Target, a DUF3168 domain-containing protein: MTPWDLQKSLIAEIEELLAQMQLKNAAGEDVFGVKGYEQRLPEITDDEEDQSQFFPYFIVRIEEGNTPTDDEPWLVGTTVLFGICDYNKETNGHRTILEMITKITNRFLERPLLDSKFRANQNVSFALQDEDTYPFYFGAIDIKFYVPKIGRSDDWS

Starting binder, a 64-residue minibinder: SMSKSQARLKLRIAEFILKAVGGLEKDKQKYQAANGLDDDDPRYDQLIARIKILIKEYKRLLAQ

In silico complex, binder last:
């Protein structure tokens, strides 16, 4: 079991949770769901392109991990970062970010087990941006997961 | 005041915003166009400066 197995599983679960959300891309076109990326967005090498081409998206970052005691599994910290577009000046894009946050946090607070392998810690936090970056809106979630140690005789001892 | 957990999240968001809407001339042009601003309007530069200040502040809080 490795942190990138957690990262892949978390991306797949979040993509499923958000699959029915109708959003806008940076061109203002309707899209469904949100694409997840491991650790960072792909690099932009064309001067005519920018990061707006990825909207709407999320990133799952592996932040840190520790073993609290010899007898406990890894506690691995993750951050889920979101970026969306909303060109409707009468509708606040922060509500869409809050909907994404709510769907994800409710799933892990109600059912902490992911892929029968990883268990979400119940101390979850989120934040929204303070800055006005219209038409782009951003937010983040912190979720920690218990991950089995490599070389143990069982997954959760 | 702000916990270390909140400071870390705010830092990640601020860095993410800066990468998405700051750092290249084309980012400024897109922001000005989306907000109906003239080329010499100071709001984009003020936003970027604000975000950079916030990043420094969040890093300071996390180092305590």
């Amino acid at each position: 079991m490795t942190p990138w197995d957690l990262q892949k599983s978390l991306i797949a679960e979040i993509e499923e949770l958000l699959a029915q959300m109708q959003l806008k891309n940076a061109a203002g076109e309707d899209v469904f769901g949100v694409k997840g990326y491991e650790q960072r967005l792909p690099e932009i090498t064309d001067d005519e392109e920018d990061q707006s081409q990825f909207f709407p998206y999320f990133i799952v970052r592996i932040e840190e991990g520790n073993t609290p005691t010899d007898d406990e599994p890894w506690l691995v910290g993750t951050t889920v970062l979101f970026g969306i577009c909303d060109y409707n000046k009468e509708t606040n894009g922060h509500r869409t970010i809050l909907e994404m946050i709510t769907k994800i946090t409710n799933r892990f607070l109600e059912r902490p087990l992911l892929d029968s392998k990883f268990r979400a810690n119940q101390n979850v936090s989120f934040a929204l941006q303070d800055e006005d970056t219209y038409p782009f809106y951003f937010g983040a979630i912190d979720i920690k997961f218990y991950v089995p140690k490599i070389g143990r005789s069982d997954d959760w001892s | 005041s702000m916990s270390k957990s909140q400071a870390r999240l705010k830092l990640r968001i601020a860095e993410f915003i800066l990468k998405a809407v700051g750092g290249l001339e084309k980012d400024k042009q897109k922001y000005q166009a989306a907000n109906g601003l003239d080329d010499d309007d100071p709001r984009y530069d003020q936003l970027i400066a604000r975000i950079k200040i916030l990043i420094k502040e969040y890093k300071r809080l996390l180092a305590q």

The site is a sheet of target strands bordered by acidic loops. The binder's first helix lies across the sheet, while its second and third helices mainly meet the loops. Every structure and binding outcome here comes from computational prediction, not measurement.

Each design is made from the best so far, called the incumbent. Residues belong to the binder unless marked as the target's.

## Design 1

Problem: I13, in helix 1, rests on target A127, L128, Q129, G139 and A140. Estimate whether I13->W improves, impairs or maintains binding.

Solution: It is predicted to impair binding severely. No reliable bound arrangement emerges, probably because tryptophan cannot fit so close to the sheet.

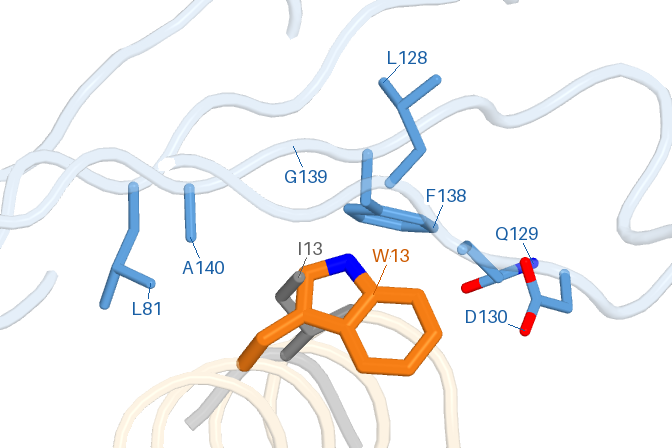
I13->W near target Q129, G139 and A140, with the old side chain gray, the new one orange and target residues blue. The close-ups each come from a single predicted structure, whose polar contacts are dashed; the text goes by what most predictions agree on, which may be fewer bonds.

## Design 2

Problem: K10, in helix 1, touches target A127, hydrogen-bonds to the backbone of target L128 and forms a salt bridge with target D130. Would K10->N, together with I13->F one turn along, be preferred over the incumbent?

Solution: No, the incumbent is predicted to bind far better. The variant cannot be placed with confidence. Another aromatic ring at 13 suggests crowding, though either swap could contribute.

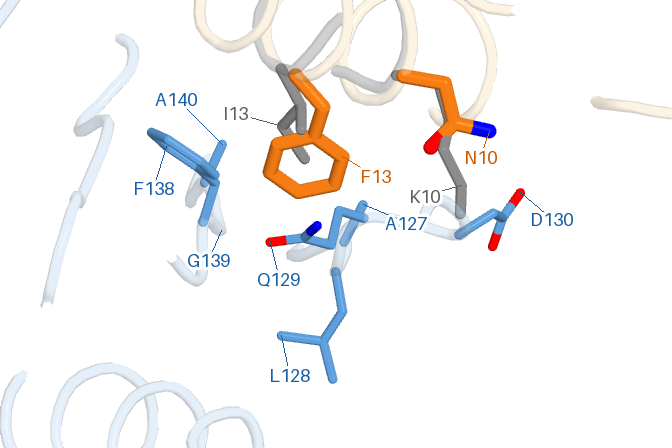
K10->N and I13->F, laid onto the incumbent's pose, near target A127, D130 and G139.

## Design 3

Problem: N35, in helix 2, hydrogen-bonds to the backbone of target Y134, while K10 pairs with target D130. Does a variant with K10->Y and N35->L hold on more tightly?

Solution: Seemingly not; its modelled grip loosens. Y10 touches target A127 and L35 touches target Y134, but both positions lose their polar bonds, which may explain the decline.

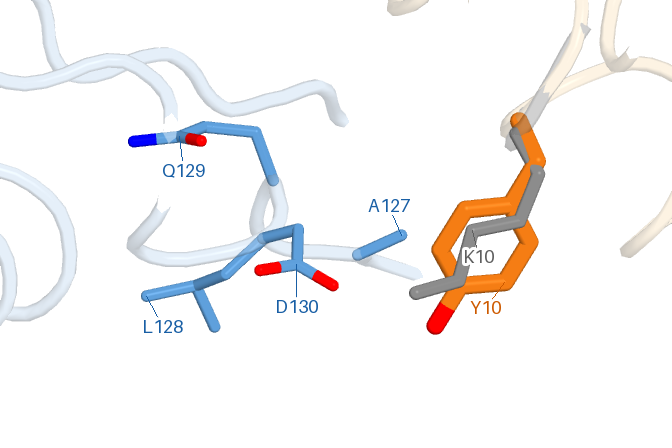
K10->Y near target A127, L128 and D130.

## Design 4

Problem: In helix 1, S5 grazes target S125 and D142, and F16 lies against target Y57, I59, L81, F82 and F138. If you tried S5->R with F16->L, what would you anticipate?

Solution: A large predicted improvement, making this the incumbent. R5 hydrogen-bonds to target N123 and forms a salt bridge with target D142, despite nearby target K144. L16 keeps target L81 and F138. Arginine's reach plausibly helps, but neither swap is tested alone.

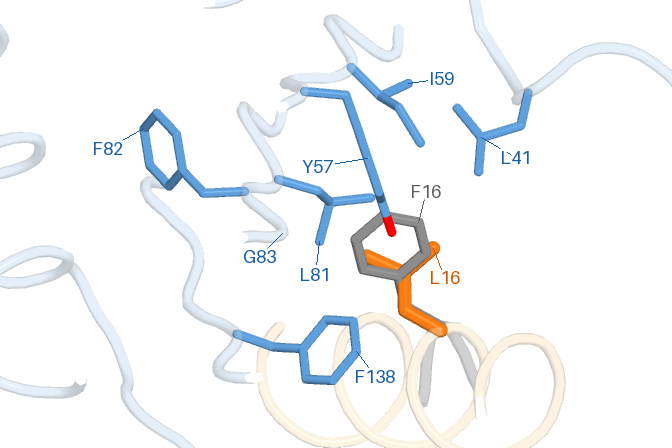
F16->L near target Y57, I59, L81 and F138.

## Design 5

Problem: R8, in helix 1, touches target E63 and pairs with target E64 and D142, close to positively charged target K144. Does R8->Y make the binder less effective?

Solution: No; it is predicted to be about equally effective. Y8 hydrogen-bonds to target E63. That bond and reduced repulsion may offset the lost salt bridges.

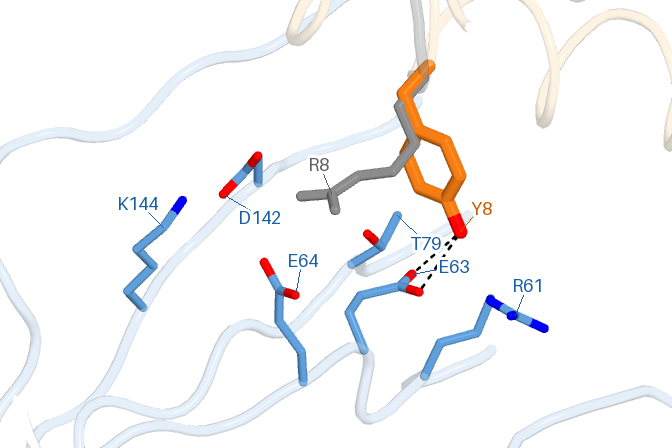
R8->Y near target E63, E64, D142 and K144.

## Design 6

Problem: I13 sits over target G139 and its neighbours, and I17, a turn along, meets target Q129, T133 and F138. Would I13->T with I17->W strengthen the grip?

Solution: No, predicted binding stays roughly where it was. T13 hydrogen-bonds to target Q129, and W17 additionally reaches target E131. Compact, branched threonine may substitute for isoleucine, while position 17 apparently has room to spare.

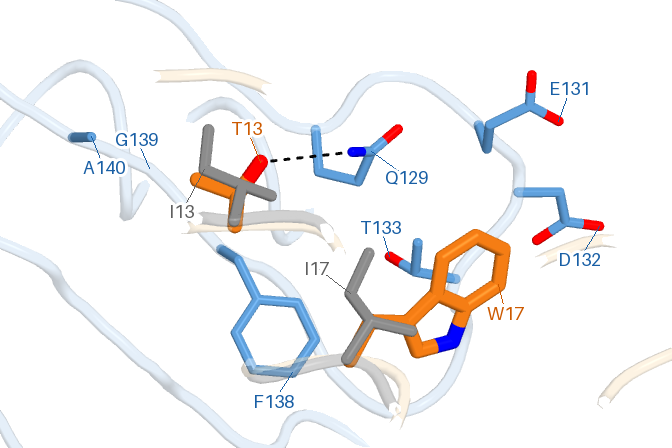
I13->T and I17->W near target Q129, E131 and F138.

## Design 7

Problem: A34, in helix 2, leans on target Y134. Estimate whether A34->I improves, impairs or maintains binding.

Solution: It likely maintains binding, according to the prediction. I34 adds contact with target P135, but V21 loses target F136, perhaps an even trade.

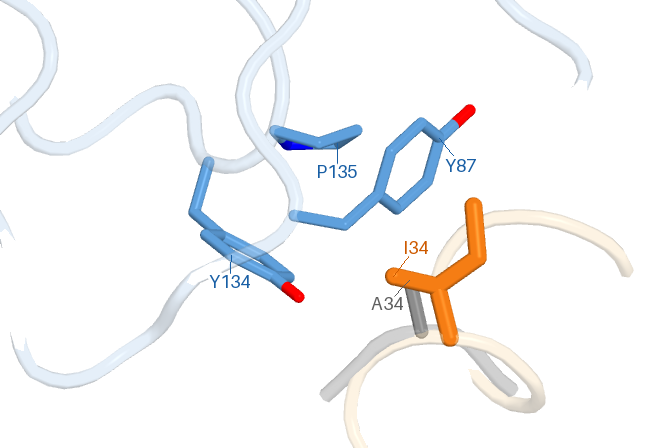
A34->I near target Y134 and P135.

## Design 8

Problem: R8 still bridges to target E64 and D142. Would the R8->K variant be preferred over the incumbent?

Solution: No; neither is predicted to bind better. Lysine keeps the bridge to target D142 but loses target E63 and E64. With tyrosine also tolerated, arginine's particular contacts seem dispensable.

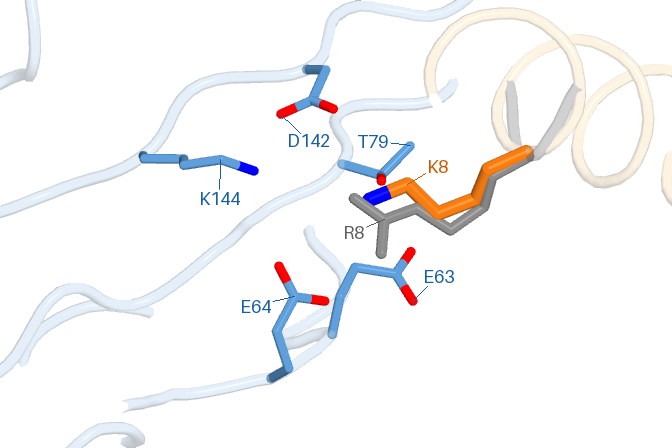
R8->K near target E63, E64 and D142.

## Design 9

Problem: K10 bonds to target D130 and the backbone of target L128. Does the K10->M variant hold on more tightly?

Solution: Seemingly not; its computed grip stays similar. Methionine only brushes target A127 and L128. Lysine's bonds may add little because water competes for the same partners.

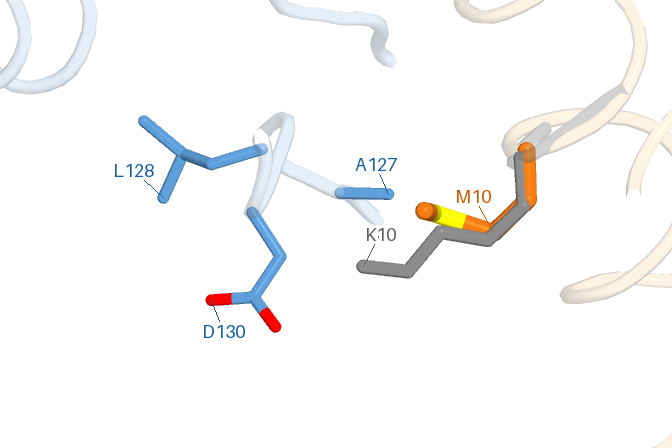
K10->M near target A127, L128 and D130.

## Design 10

Problem: L9, in helix 1, covers target S125, F126, A127, A140 and D142, while N35 now only skims target Y134. What would you anticipate from L9->M with N35->Y?

Solution: Essentially no change in predicted binding. M9 covers the same patch plus target I141, and Y35 rests on target Y134 and hydrogen-bonds to target D132. Flexible methionine probably fills leucine's role, and the added contacts bring no evident net gain.

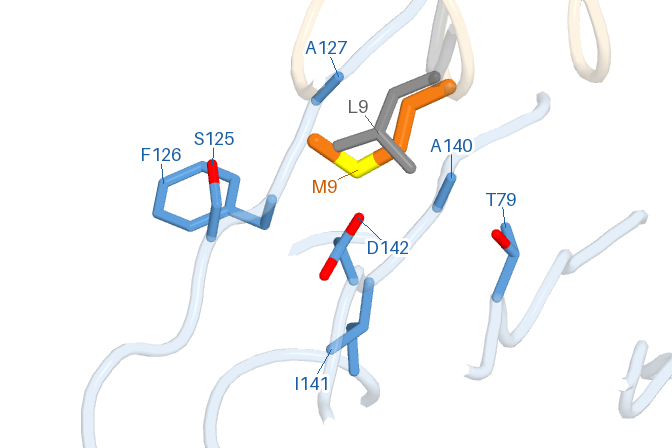
L9->M near target F126, A140 and I141.

## Design 11

Problem: Return to K10 and its bonds to target L128 and D130. Does K10->Y alone make the binder less effective?

Solution: No; it is modelled as about equally effective, although Y10 retains only target A127. This casts suspicion on N35->L in design 3, but the incumbent has changed since then.

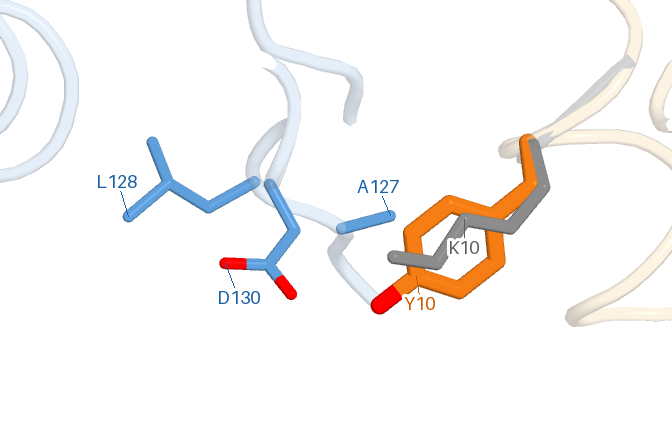
K10->Y beside target A127, L128 and D130.

## Design 12

Problem: L9 lies on the sheet around target F126, and A34 touches target Y134. Would L9->Y with A34->V strengthen the grip?

Solution: No, the predicted grip weakens. Y9 hydrogen-bonds to target S125 and V34 adds target P135, but Q6 loses its hydrogen bonds to target S125 and F126, as does K10 to target L128. Since position 34 tolerates isoleucine, the likelier cause is tyrosine nudging helix 1 away from the strand.

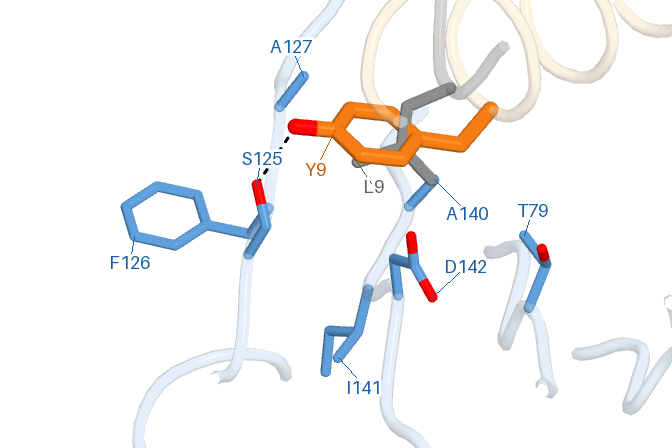
L9->Y near target S125, F126 and A127.

## Design 13

Problem: Q29, in helix 2, has no lasting contact with the target. Estimate whether Q29->E improves, impairs or maintains binding.

Solution: It is expected to maintain binding. E29 also stays clear, so its charge is presumably too distant to matter.

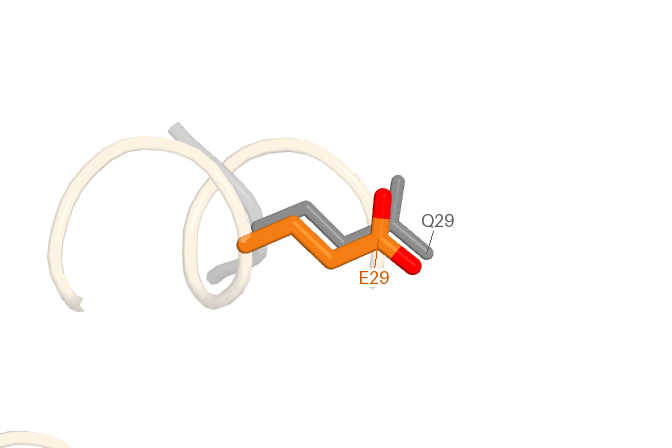
Q29->E, with no target residue close enough to draw.

## Design 14

Problem: A20, in helix 1, touches target F55 and F138, and L47, in helix 3, rests on target E131 and T133. Would A20->H with L47->R be preferred over the incumbent?

Solution: No, the incumbent binds better in the prediction. H20 adds contact with target Q51 and a hydrogen bond to target Y57. R47 trades leucine's packing for a bond to the backbone of target D132. Meanwhile L16 loses target L81 and V21 loses target F136. Disturbed packing may outweigh the new bonds, with either swap responsible.

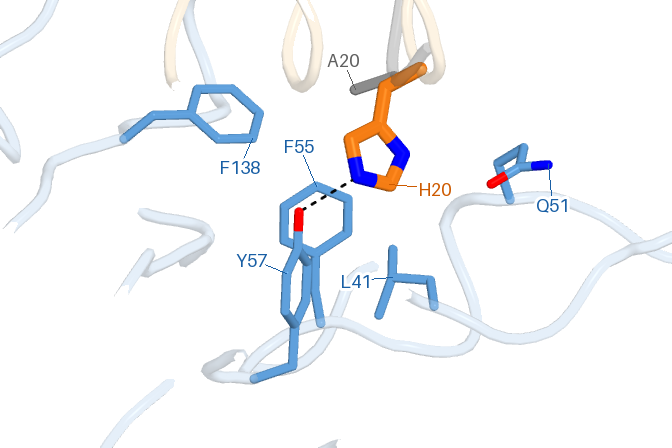
A20->H near target Q51, F55, Y57 and F138.

## Design 15

Problem: K19, in helix 1, contacts target Q51, and L54, in helix 3, just reaches target E131. Does a variant with K19->R and L54->M hold on more tightly?

Solution: Seemingly not; the modelled grip stays similar. R19 hydrogen-bonds to target Q51 and the backbone of target L41 and P42, while M54 settles against target E131. These added contacts do not explain the unchanged result.

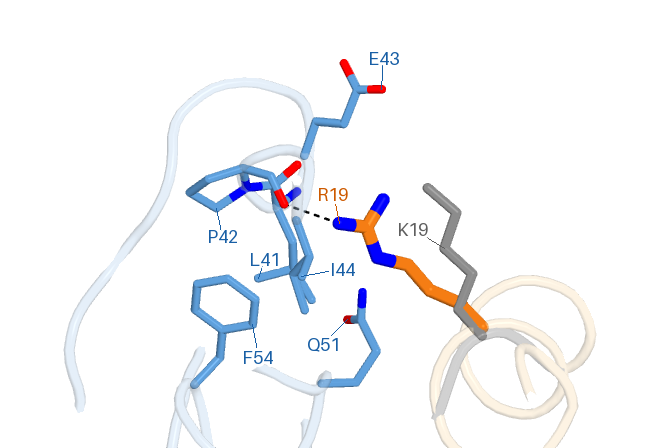
K19->R near target L41, P42 and Q51.

## Design 16

Problem: I13 spans the strands carrying target A127 and A140, and I17 meets target Q129, T133 and F138. If you tried I13->A with I17->V, what would you anticipate?

Solution: A decline in predicted binding. V17 keeps the same partners, but A13 touches only target Q129. An underfilled space at 13 is a plausible cause, though the swaps are not separated.

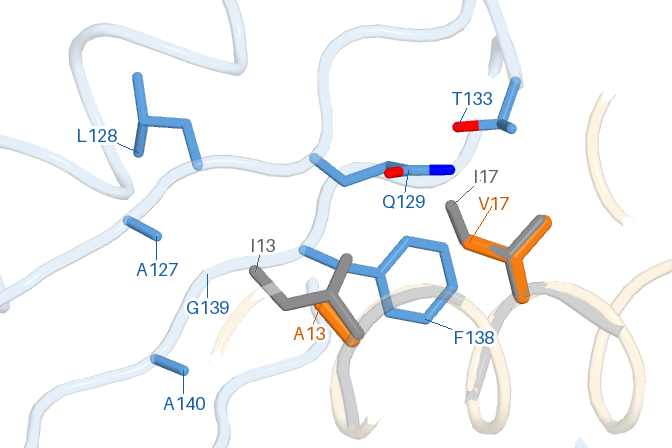
I13->A and I17->V near target Q129, F138 and A140.

## Design 17

Problem: I17 lies against target Q129, T133 and F138, where sheet meets loop. Does I17->Q make the binder less effective?

Solution: No, it is predicted to be more effective, and becomes the incumbent. Q17 still touches target F138 and now hydrogen-bonds to target T133 and the backbone of target E131. Its amide appears to satisfy polar groups that isoleucine can only cover.

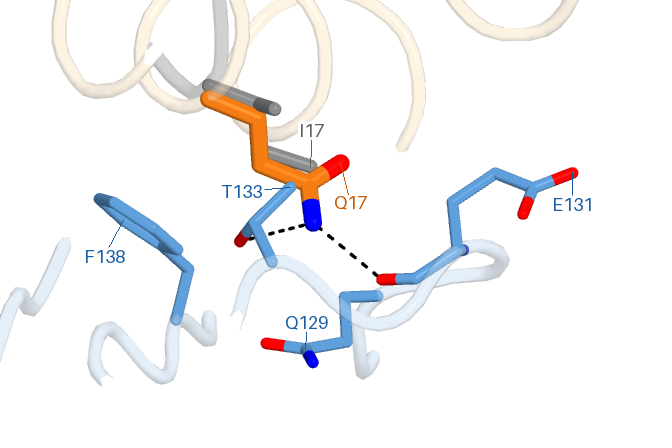
I17->Q near target E131, T133 and F138.

## Design 18

Problem: L24, in the loop after helix 1, makes no consistent target contact. Would L24->S strengthen the grip?

Solution: Yes, predicted binding strengthens, and this design becomes the incumbent. S24 merely grazes target D50. Nearby, D27 gains a hydrogen bond to the backbone of target Q51, and K26 settles on target E48 while losing backbone bonds to target D47 and E49. The benefit may be indirect, with serine letting helix 2 sit better.

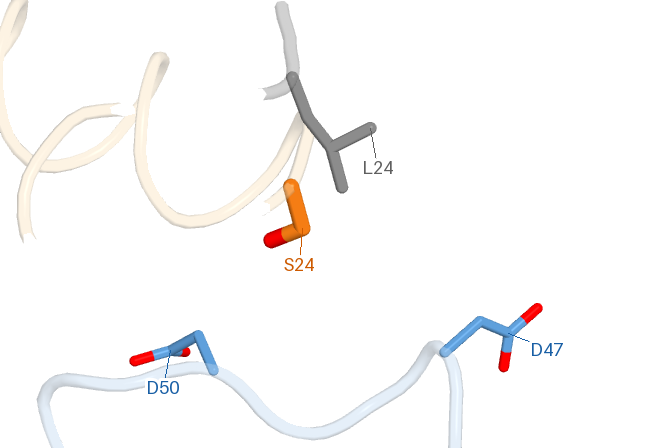
L24->S near target D47 and D50.

## Design 19

Problem: K26, in helix 2, holds target E48 through a salt bridge and a backbone hydrogen bond. Estimate whether K26->A improves, impairs or maintains binding.

Solution: It likely maintains binding, as modelled. Alanine only skims the loop from target D47 to D50, suggesting that lysine's bonds at this edge contribute little.

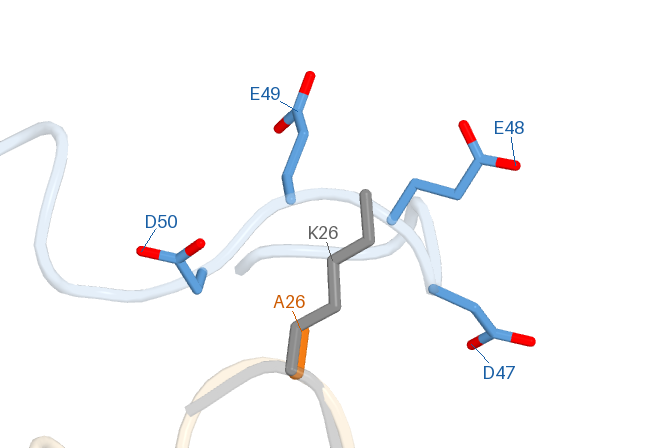
K26->A near target D47, E48, E49 and D50.

## What the target wants

The best overall is design 18, which carries S5->R, F16->L, I17->Q and L24->S and is predicted to bind far better than the start.

Its sequence: SMSKRQARLKLRIAELQLKAVGGSEKDKQKYQAANGLDDDDPRYDQLIARIKILIKEYKRLLAQ

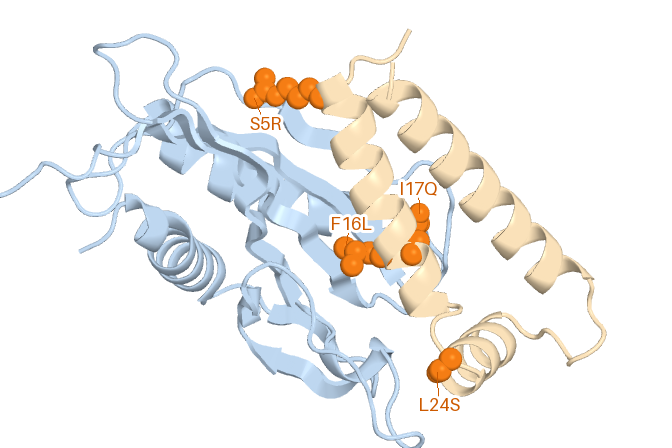
The final complex, with the target pale blue, the binder pale orange and the side chains changed from the start shown as orange spheres.

The predictions favor a first helix seated closely on the sheet through medium-sized, nonaromatic side chains: leucine or methionine at 9 and isoleucine at 13, where threonine is tolerated alongside W17. Around that core they favor arginine at 5, reaching target N123 and D142, together with leucine at 16 on the hydrophobic patch around target L81 and F138. Glutamine at 17 suits the polar loop around target T133, and serine is preferred to leucine at 24.

Charged residues at 8, 10 and 26 can each be replaced with little predicted effect, and extra contacts at 19, 34 and 54 bring no clear gain. Above all, the predictions argue against aromatic bulk at 13. On the less certain evidence of paired swaps, they also discourage alanine at 13, tyrosine at 9, leucine at 35, and histidine at 20 combined with arginine at 47.